The target is a HipA-like C-terminal domain-containing protein from Lachnospiraceae. Its best-known relative, HipA of Escherichia coli, is the kinase toxin of a toxin-antitoxin system. The sequence used here may be one domain of the full protein.

Target sequence: MLPKIEIGPEYLVMESGTSDGTQIKYFKDNNWYKIDRYGGEGQVEELASDILTLTNLPDKDYVKYSQIKINDEFGCMSENFLQPNESFITLYRLYSNIQGGDLATVTARMDYDEAIDYVLEFMDKNAKVDLREYLANTFAMDALILNEDRHFNNLGLIYDGERFRPAPIFDNGKSLFVGNKRYSQEKAMTENKKKAFAKAFSGSFDLNDSYLRKYRSFEFDYDRIESFLKEKISGEDTVYDRLYSLIGVIKL

The binder is a nanobody of 121 residues, and numbering runs sequentially along each chain.

Starting nanobody: EVQLVESGGGTVQPGGSLRLSCEVSGTTLHVNIMGWDRQAPGKQRELVATIFDEIFPNYADSVKGRFAISRDKDKNTVYLEMNNLKPEDTAVYYCDVETLLPAFGDSSESWGQGTQVTVSS

The two are predicted to dock like this:
Amino acid sequence: MLPKIEIGPEYLVMESGTSDGTQIKYFKDNNWYKIDRYGGEGQVEELASDILTLTNLPDKDYVKYSQIKINDEFGCMSENFLQPNESFITLYRLYSNIQGGDLATVTARMDYDEAIDYVLEFMDKNAKVDLREYLANTFAMDALILNEDRHFNNLGLIYDGERFRPAPIFDNGKSLFVGNKRYSQEKAMTENKKKAFAKAFSGSFDLNDSYLRKYRSFEFDYDRIESFLKEKISGEDTVYDRLYSLIGVIKL
Amino acid sequence: EVQLVESGGGTVQPGGSLRLSCEVSGTTLHVNIMGWDRQAPGKQRELVATIFDEIFPNYADSVKGRFAISRDKDKNTVYLEMNNLKPEDTAVYYCDVETLLPAFGDSSESWGQGTQVTVSS
């Protein structure tokens, strides 16, 4: 019973690329559409944003995704979050535009806490934006869903012609072992969890999350999340089944 | 489809000035970064200048101090003011627009057909 849309090629914005994680994308009627690459990306996007609706994080601080079939292929849809006169830029691109370097390379040579502080200071000085709450909230979500693809190109800012502000949290599709070849449904979740690594700052979701923990503006209600997931699990190793199992591990 | 209309190229003596313009149309996407690349005969295309929104101009070292990029968002037009032109500035100049895709962390780029700039006596 998944919603469906037929979208013509005139709305195509991005064809499938050769780089890992690149997905076919359309923009139509102020909505973004992206087609799954490995399978499960759209479902994870919907799940991640559904989990955030169970918290007190304001709706404006994250992108809501809905799973949908696009030209008979699985994917997801989201509303464009930019107002007409707003511009979007990623931390990666803003850094290179101002400093002329590669933010990922520069931070990879630092200890993780120095790297986080470096990014915070750079954006405070050059964009006059405080990213502590934004990163704290993002790290909390990434730790819950084991997002292995959080990097400086899916951390973003919005410019309104006068000021920068953090973008809503977006692009959670490579989570819950989507695209992870080391995952096995035949192994315990405690073993599988050891095979997922954060991409930026440290490889530890927990270490990144703990560093900015005091700036987080919401908390997960694990009992509420479990109740939500019980309505969704099927025993068929879906992303819902995976998160339900992970919550069991986390609560111990 | 994105359409880019470049103008302002031509032939000028060393030390002269030119102003390139590029108007963007045919898209509903937010154009976040505009800029100019150039390609001289027998050389690889190189970045000349970029601008995000109407702020943070950035320049290749070879043109810094001589070129100025600006953008008029109301006209959806980017300009390159080129001063103190040198023979090595001779190239085809391409307007470049980049849309950063806010829901995805990707970008989409488009280039114009190019406009010739020739610096010779």
């Amino acid at each position: 019973m998944l919603p469906k849309i037929e979208i013509g090629p005139e709305y195509l914005v991005m064809e499938s690329g050769t780089s890992d994680g690149t997905q076919i994308k359309y923009f139509k009627d102020n909505n973004w559409y992206k087609i799954d690459r490995y399978g499960g990306e759209g479902q994870v996007e919907e799940l991640a944003s559904d989990i955030l609706t169970l918290t007190n994080l304001p709706d404006k601080d994250y992108v809501k995704y809905s799973q949908i079939k696009i030209n008979d292929e699985f994917g997801c849809m989201s509303e464009n979050f930019l107002q007409p006169n707003e511009s979007f830029i990623t931390l990666y691109r803003l850094y290179s535009n101002i400093q002329g370097g590669d933010l990922a390379t520069v931070t990879a040579r630092m200890d993780y806490d120095e790297a986080i502080d470096y990014v915070l200071e750079f954006m405070d000085k050059n964009a006059k934006v405080d990213l502590r709450e934004y990163l704290a909230n993002t790290f909390a979500m990434d730790a819950l869903i084991l997002n292995e693809d959080r990097h400086f190109n899916n951390l973003g800012l919005i410019y309104d012609g006068e000021r920068f502000r953090p973008a809503p949290i977006f692009d959670n599709g490579k989570s819950l072992f989507v695209g992870n070849k080391r995952y096995s449904q035949e192994k315990a979740m405690t073993e599988n969890k050891k095979k997922a690594f954060a991409k930026a700052f440290s490889g530890s979701f927990d270490l990144n999350d703990s560093y900015l923990r005091k700036y987080r503006s919401f908390e997960f209600d694990y009992d509420r999340i479990e109740s939500f997931l019980k309505e969704k699990i099927s025993g068929e190793d879906t992303v819902y089944d995976r998160l339900y199992s992970l919550i069991g591990v986390i609560k111990l | 489809e994105v359409q880019l209309v470049e103008s302002g190229g031509g032939t000028v003596q060393p030390g002269g000035s030119l102003r390139l313009s590029c108007e963007v149309s045919g898209t509903t996407l937010h154009v976040n970064i505009m800029g100019w690349d150039r390609q001289a005969p027998g050389k690889q295309r190189e970045l000349v200048a970029t601008i995000f929104d109407e702020i943070f101009p950035n320049y290749a070292d070879s043109v810094k101090g001589r070129f100025a990029i600006s953008r008029d968002k109301d006209k959806n037009t980017v300009y390159l003011e080129m001063n103190n032109l040198k023979p090595e500035d001779t190239a085809v100049y391409y307007c470049d627009v980049e849309t950063l895709l806010p829901a995805f962390g990707d970008s989409s780029e488009s280039w114009g057909q190019g406009t010739q700039v020739t610096v010779s006596s």

Every structure here is a computed model, and every verdict on binding rests on a predicted interface score, not on an experiment.

The site on the target mixes greasy and charged surface. Strands supply Phe27, Trp32, Phe88, Ile89, Tyr159 and Phe164, with Lys25 and Lys34 close by. A helix adds Arg93, Leu94, Asn97 and Ile98, and loops contribute Val13, Met14, Phe81 and Leu82. In the starting model, the nanobody's CDR2 sets Phe52, Ile55 and Phe56 against the greasy patches, while Asp53 hydrogen-bonds to target Ser87. In CDR3, Glu98 forms a salt bridge with Arg93 and Asp106 forms one with Lys25.

The first design carries four substitutions: Ile33Glu in CDR1, and Leu100Ala, Asp106Gly and Ser107Asn in CDR3. In the starting nanobody, Ile33 packs against target Arg93, Leu100 covers Phe88 and Ile89, Asp106 pairs with Lys25, and Ser107 makes only slight contact with Met14. The design ranks worse than the start, which stays the reference. Glu33 does gain a salt bridge with Arg93 and a hydrogen bond to Asn97, but Ala100 keeps only Phe88 and Gly106 has no side chain to pair with Lys25. Those losses may outweigh the new charge pair.

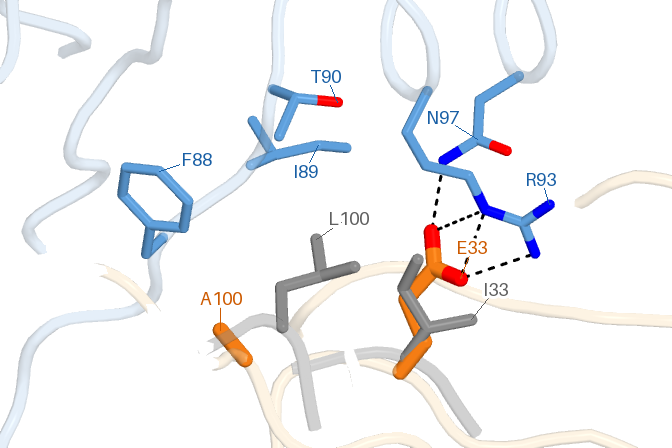
Ile33Glu and Leu100Ala near target residues Phe88, Ile89, Thr90, Arg93 and Asn97, with the old side chain gray, the new one orange and the target blue. Only one of the repeated predictions is pictured each time, with dashes for its possible hydrogen bonds; some don't hold up in repeat predictions, and the text doesn't count them.

The next design, again built on the start, combines Asn32Lys, Asp53Asn, Asn58Leu and Asp106Glu. Asn32 lies lightly against target Ser87 and Phe88, Asp53 hydrogen-bonds to Ser87 and packs on Ser87 and Tyr159, Asn58 packs on Asn97, and Asp106 holds Lys25. By the score this design is inferior, and the start is kept. Glu106 preserves the salt bridge, as its matching charge would suggest, and Asn53 preserves the hydrogen bond. Leu58, however, shifts from Asn97 to Gly100. Two hydrogen bonds also vanish elsewhere, from the backbone of Phe56 to Asn97 and from Lys73 to the backbone of Asn85, and their loss may explain the result.

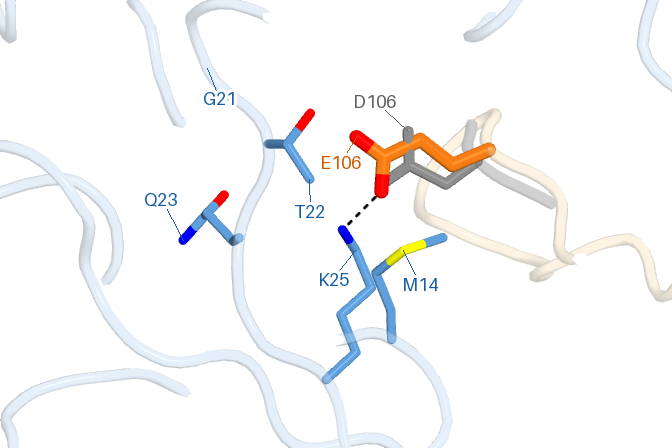
Asp106Glu near target residues Met14, Gly21, Thr22, Gln23 and Lys25.

Thr28Ile, His30Tyr and Phe56Asn come together in the following design. Thr28 only grazes target Phe27. His30 packs on Leu82 and Pro84 and hydrogen-bonds to the backbone of Glu86. Phe56 fills a greasy spot between Leu94, Ile98 and Phe164, and its backbone bonds to Asn97. Predicted binding is reduced, so the start remains the best design so far. Tyr30 finds new partners in Trp32, Asn80 and Leu82, including a hydrogen bond to Asn80. Asn56 hydrogen-bonds to Asn97 but gives up all of Phe56's packing, and a small polar side chain is probably a poor substitute there.

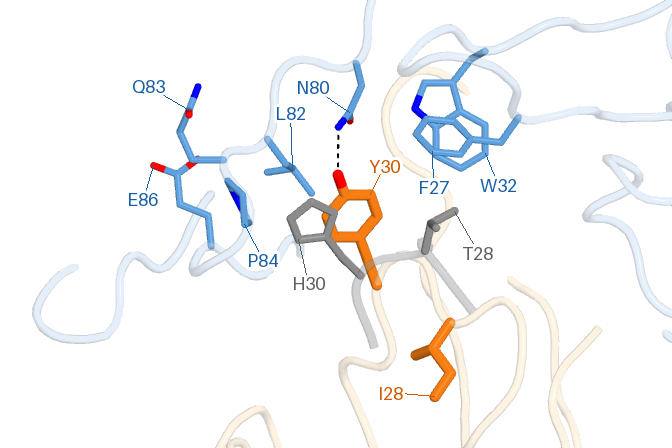
His30Tyr and Thr28Ile near target residues Phe27, Trp32, Asn80, Leu82, Gln83, Pro84 and Glu86.

Now consider His30Phe, Asp53Thr, Gly105Ala and Asp106Leu. The roles of His30, Asp53 and Asp106 are as before, and Gly105 sits loosely near target Asn153, Phe170 and Asp171. This one is expected to be a weaker binder than the start, which is retained. Phe30 settles on nothing in particular, Thr53 keeps Tyr159 but loses Ser87, and Ala105 packs on Asn153. Leu106 rests on Met14 and Lys25, yet an uncharged side chain cannot replace the salt bridge, which is a likely part of the cost.

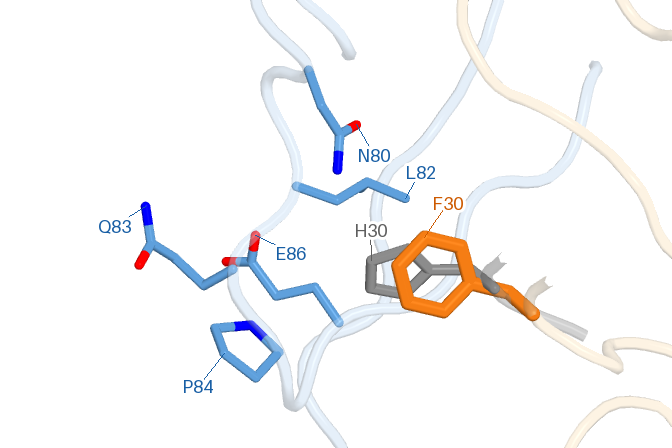
His30Phe near target residues Asn80, Leu82, Gln83, Pro84 and Glu86.

Another four-part design takes Phe56His, Pro102Ala, Ala103Arg and Gly105Ser. Pro102 packs against target Trp32, Phe81, Leu82 and Phe88, while Ala103 touches Trp32 and its backbone bonds to Tyr65. The design ranks far worse, and the start stands. His56 retains Ile98 and Phe164 but not Leu94, Ala102 has no lasting contact, and Ser105 makes only light contact with Ser19 and Thr22. Arg103 ends up close to Lys25, and repulsion between two positive charges is a plausible contributor.

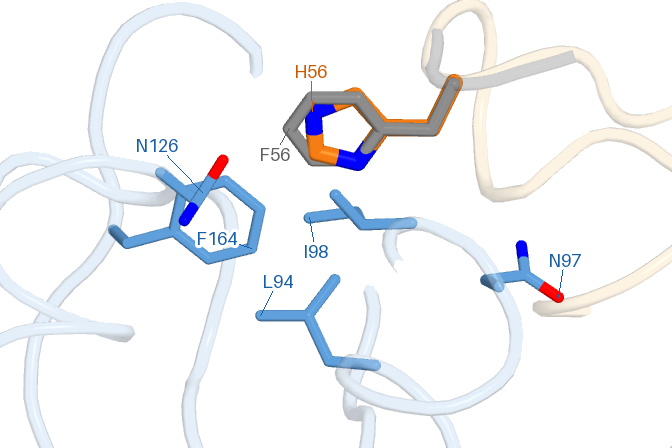
Phe56His near target residues Leu94, Asn97, Ile98, Asn126 and Phe164.

Leu100Met, Pro102Ala and Ser108Arg are all CDR3 substitutions. Leu100 covers target Phe88 and Ile89, Pro102 has the four greasy partners just described, and Ser108 barely meets Val13. By the score this design is superior to the start, and all three substitutions carry forward. Met100 now spans Phe88, Ile89, Thr90 and Arg93. Ala102 keeps Phe81, Leu82 and Phe88 but lets go of Trp32, and Arg108 has only faint contact with Leu12 and Val13. The longer reach of methionine may help, though the three changes are not separated here.

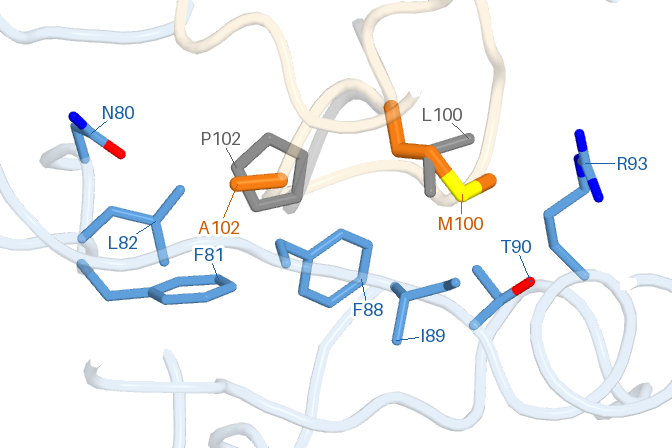
Pro102Ala and Leu100Met near target residues Asn80, Phe81, Leu82, Phe88, Ile89, Thr90 and Arg93.

On that new background, a design tries Thr28Phe, Thr50Val, Asp53Tyr and Phe56Leu. Thr50 hydrogen-bonds to target Asn97, and the other three residues keep the roles already described. It ranks lower than the best design so far and is dropped. Phe28 packs on Val13 and Phe27. Tyr53 reaches Ser87, Tyr159, Gly161 and the backbone of Asn85, and Leu56 holds Ile98 and Phe164 but not Leu94. Val50 still touches Asn97, but its side chain cannot form the hydrogen bond, which may be one reason for the drop.

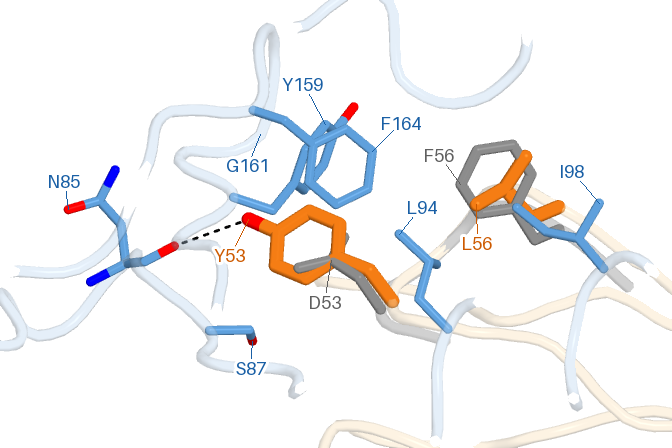
Phe56Leu and Asp53Tyr near target residues Asn85, Ser87, Leu94, Ile98, Tyr159, Gly161 and Phe164.

A single substitution gives a cleaner test: Thr28Arg, at a CDR1 position that only brushes target Phe27. Predicted binding is essentially unchanged, and the best design so far keeps Thr28. Arg28 packs on Tyr11 and hydrogen-bonds to the backbone of Phe27. These extra contacts bring no clear predicted benefit, and the model doesn't show why.

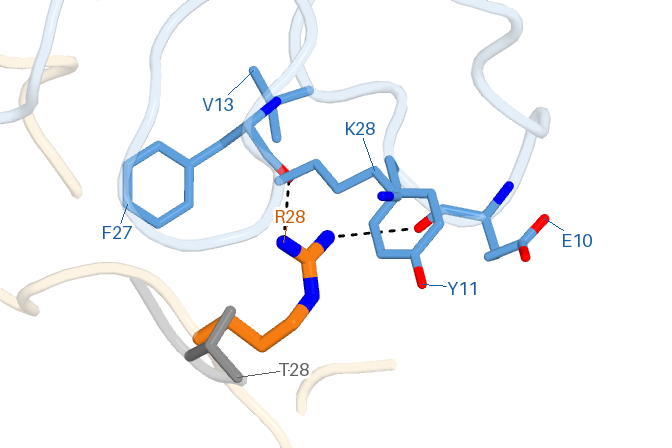
Thr28Arg near target residues Glu10, Tyr11, Val13, Phe27 and Lys28.

Ala102Pro, also alone, restores the original residue at a position where Ala102 packs on target Phe81, Leu82 and Phe88. The two versions rank about the same, and Ala102 stays. Pro102 regains Trp32 but loses Leu82, so the exchange looks roughly even. It also suggests that Pro102Ala was not the main source of the earlier gain.

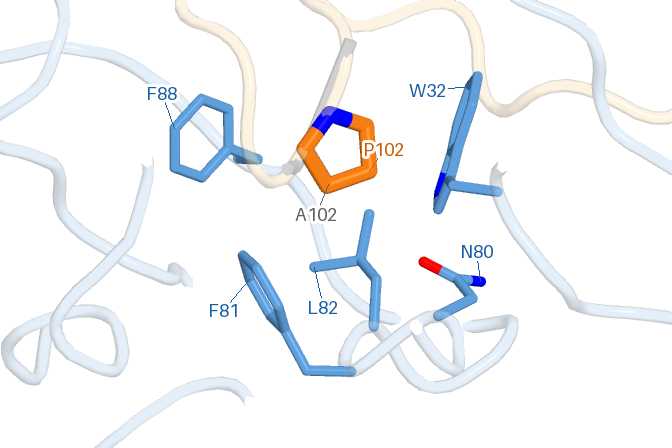
Ala102Pro near target residues Trp32, Asn80, Phe81, Leu82 and Phe88.

The next design joins Ile33Pro, Thr50Asn and Phe104Leu. Ile33 packs on target Arg93, Thr50 bonds to Asn97, and Phe104 lies over Lys25, Trp32 and Lys34. It is expected to be a much weaker binder, and nothing is carried forward. Asn50 keeps its hydrogen bond, but Pro33 loses Arg93 and Leu104 keeps only Trp32. His30 also loses its contacts with Leu82, Pro84 and Glu86. Proline's rigidity may disturb CDR1, though the grouping leaves this open.

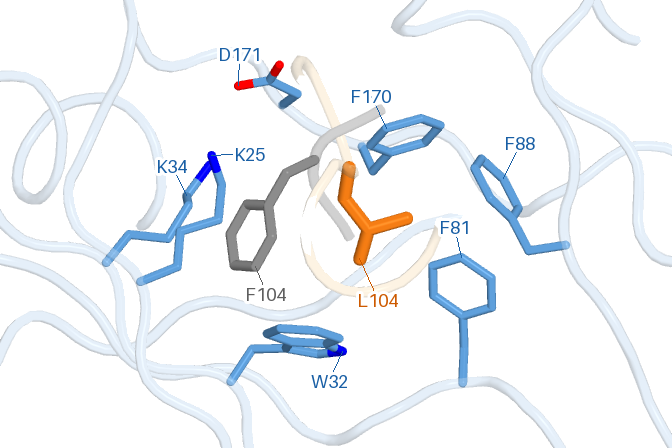
Phe104Leu near target residues Lys25, Trp32, Lys34, Phe81, Phe88, Phe170 and Asp171.

Asp53Leu, Phe56Tyr, Ala102Thr and Asp106His follow as a set. They alter the Ser87 hydrogen bond, the greasy contact of residue 56, the small side chain at 102 and the salt bridge to Lys25. The design ranks far worse than the best so far, which is unchanged. Leu53 turns to Tyr159 and Phe164, Tyr56 keeps only Ile98 and bonds to the backbone of Asn126, and Thr102 packs on Trp32 alone. His106 still hydrogen-bonds to Lys25, but replacing a full negative charge beside a lysine probably costs something.

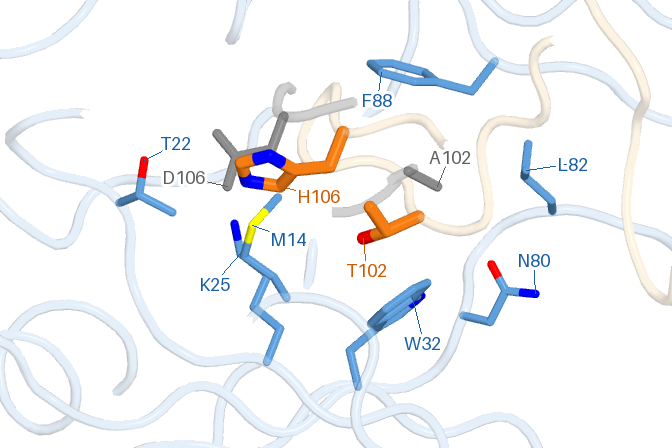
Ala102Thr and Asp106His near target residues Met14, Thr22, Lys25, Trp32, Asn80, Leu82 and Phe88.

Asn32Asp stands alone, changing a CDR1 side chain that hydrogen-bonds to the backbone of target Phe88. Predicted binding is improved, and Asp32 joins the best design so far. Because nothing else changes, the gain belongs to this substitution. Asp32 keeps the hydrogen bond and adds packing on Phe88. Elsewhere, though, the hydrogen bonds from Thr50 and the backbone of Phe56 to Asn97 disappear, so the contacts do not fully explain the improvement.

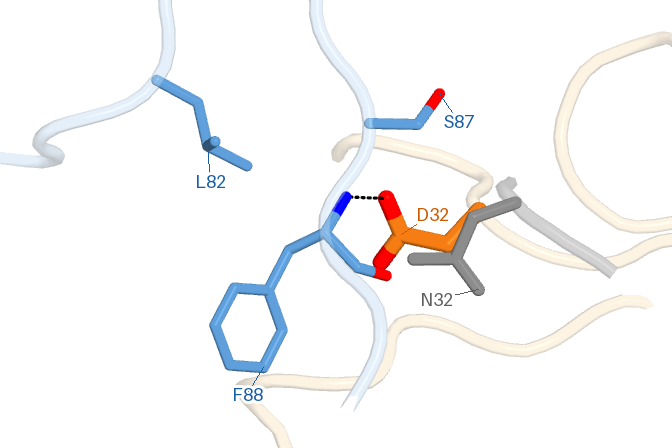
Asn32Asp near target residues Leu82, Ser87 and Phe88.

With Asp32 in place, a design combines Phe56Leu, Thr99Val, Phe104Ser and Glu109Arg. Phe56 packs on target Leu94, Ile98 and Phe164. Phe104 now sits against Phe170 and Asp171, while Thr99 and Glu109 have only marginal contact, with Trp32 and Val13. The design ranks better, and all four substitutions are kept. Leu56 packs on Phe164 and its backbone bonds to Asn97, while Val99 and Arg109 have no steady partner. Ser104 packs on and hydrogen-bonds to Lys25, and a small polar side chain may suit that lysine better than an aromatic one. Thr50 also recovers its bond to Asn97, so the credit remains shared.

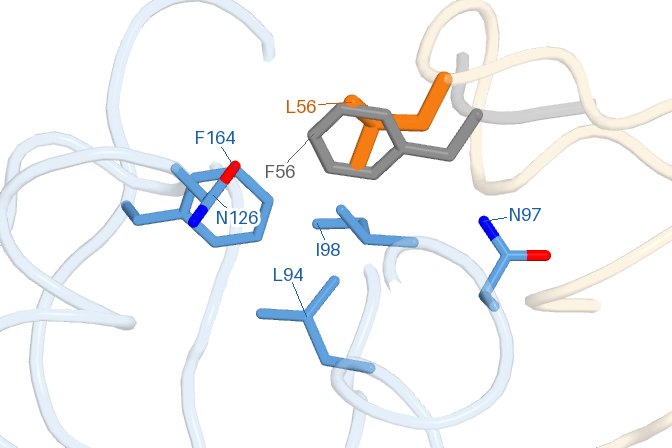
Phe56Leu near target residues Leu94, Asn97, Ile98, Asn126 and Phe164.

His30Asn, Phe52Val, Asp53Leu and Ala103Leu make up another design. His30 now packs on target Glu86 and Ser87 and bonds to Ser87. Phe52 covers Ser87, Phe88, Ile89, Tyr159 and Phe164, Asp53 bonds to Ser87, and Ala103 packs on Trp32 and Lys34. Predicted binding is greatly reduced, and the substitutions are discarded. Asn30 bonds to the backbone of Glu86, Leu53 packs on several greasy neighbors, and Leu103 adds Tyr65. Val52, however, touches only Asn97. Losing the broad aromatic surface of Phe52 is a likely contributor, but not an isolated one.

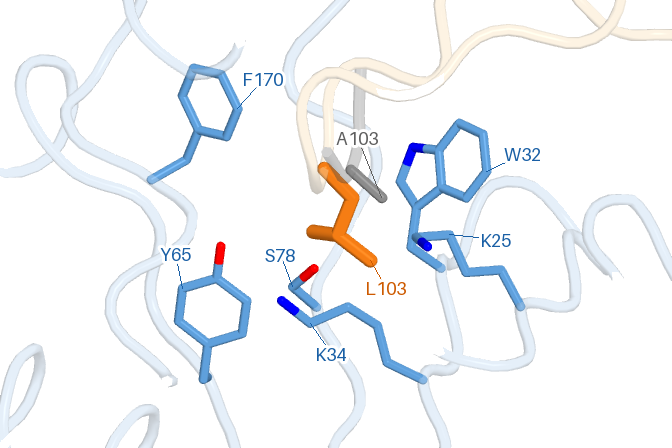
Ala103Leu near target residues Lys25, Trp32, Lys34, Tyr65, Ser78 and Phe170.

The best design overall is therefore the one with Asp32, Leu56, Val99, Met100, Ala102, Ser104, Arg108 and Arg109. It ranks far better than the starting nanobody, and its interface is modelled with confidence.

Final nanobody: EVQLVESGGGTVQPGGSLRLSCEVSGTTLHVDIMGWDRQAPGKQRELVATIFDEILPNYADSVKGRFAISRDKDKNTVYLEMNNLKPEDTAVYYCDVEVMLAASGDSRRSWGQGTQVTVSS

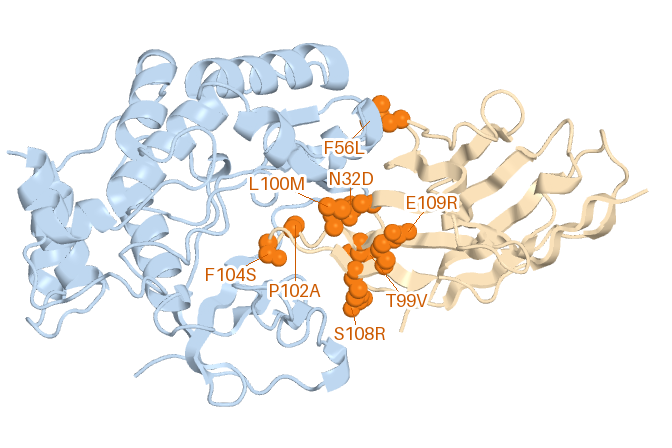
The whole final complex, with the target pale blue, the binder pale orange and the side chains that differ from the start shown as orange spheres.

What, then, does this target want from a binder? The predictions favor a broad aromatic at position 52 against Phe88, Ile89, Tyr159 and Phe164, and a greasy side chain at 56 facing Phe164. Leucine at 56 appears in both a losing and a winning group, so its own effect is unsettled, while asparagine, histidine and tyrosine there appear only in losing ones. At 100, a long, flexible, greasy side chain such as methionine looks preferable to alanine.

Charge matters too. Acids at 98 and 106 answer Arg93 and Lys25, and every design that gives up the acid at 106 ranks worse, always alongside other changes. Asp32 has the clearest individual support. Asp53, with its bond to Ser87, is best left alone, since each replacement falls in a losing group, and the same caution covers His30 and Ile33. Thr50 is worth keeping for its bond to Asn97. Position 103 seems to favor a small residue, and an arginine there risks crowding Lys25. Position 104 accepts a small polar residue, whereas 28 and 102 tolerate the single changes tested. Above all, new contacts alone do not guarantee a better predicted binder: several losing designs gain them while giving up a charge pair, a hydrogen bond or a well-packed greasy side chain.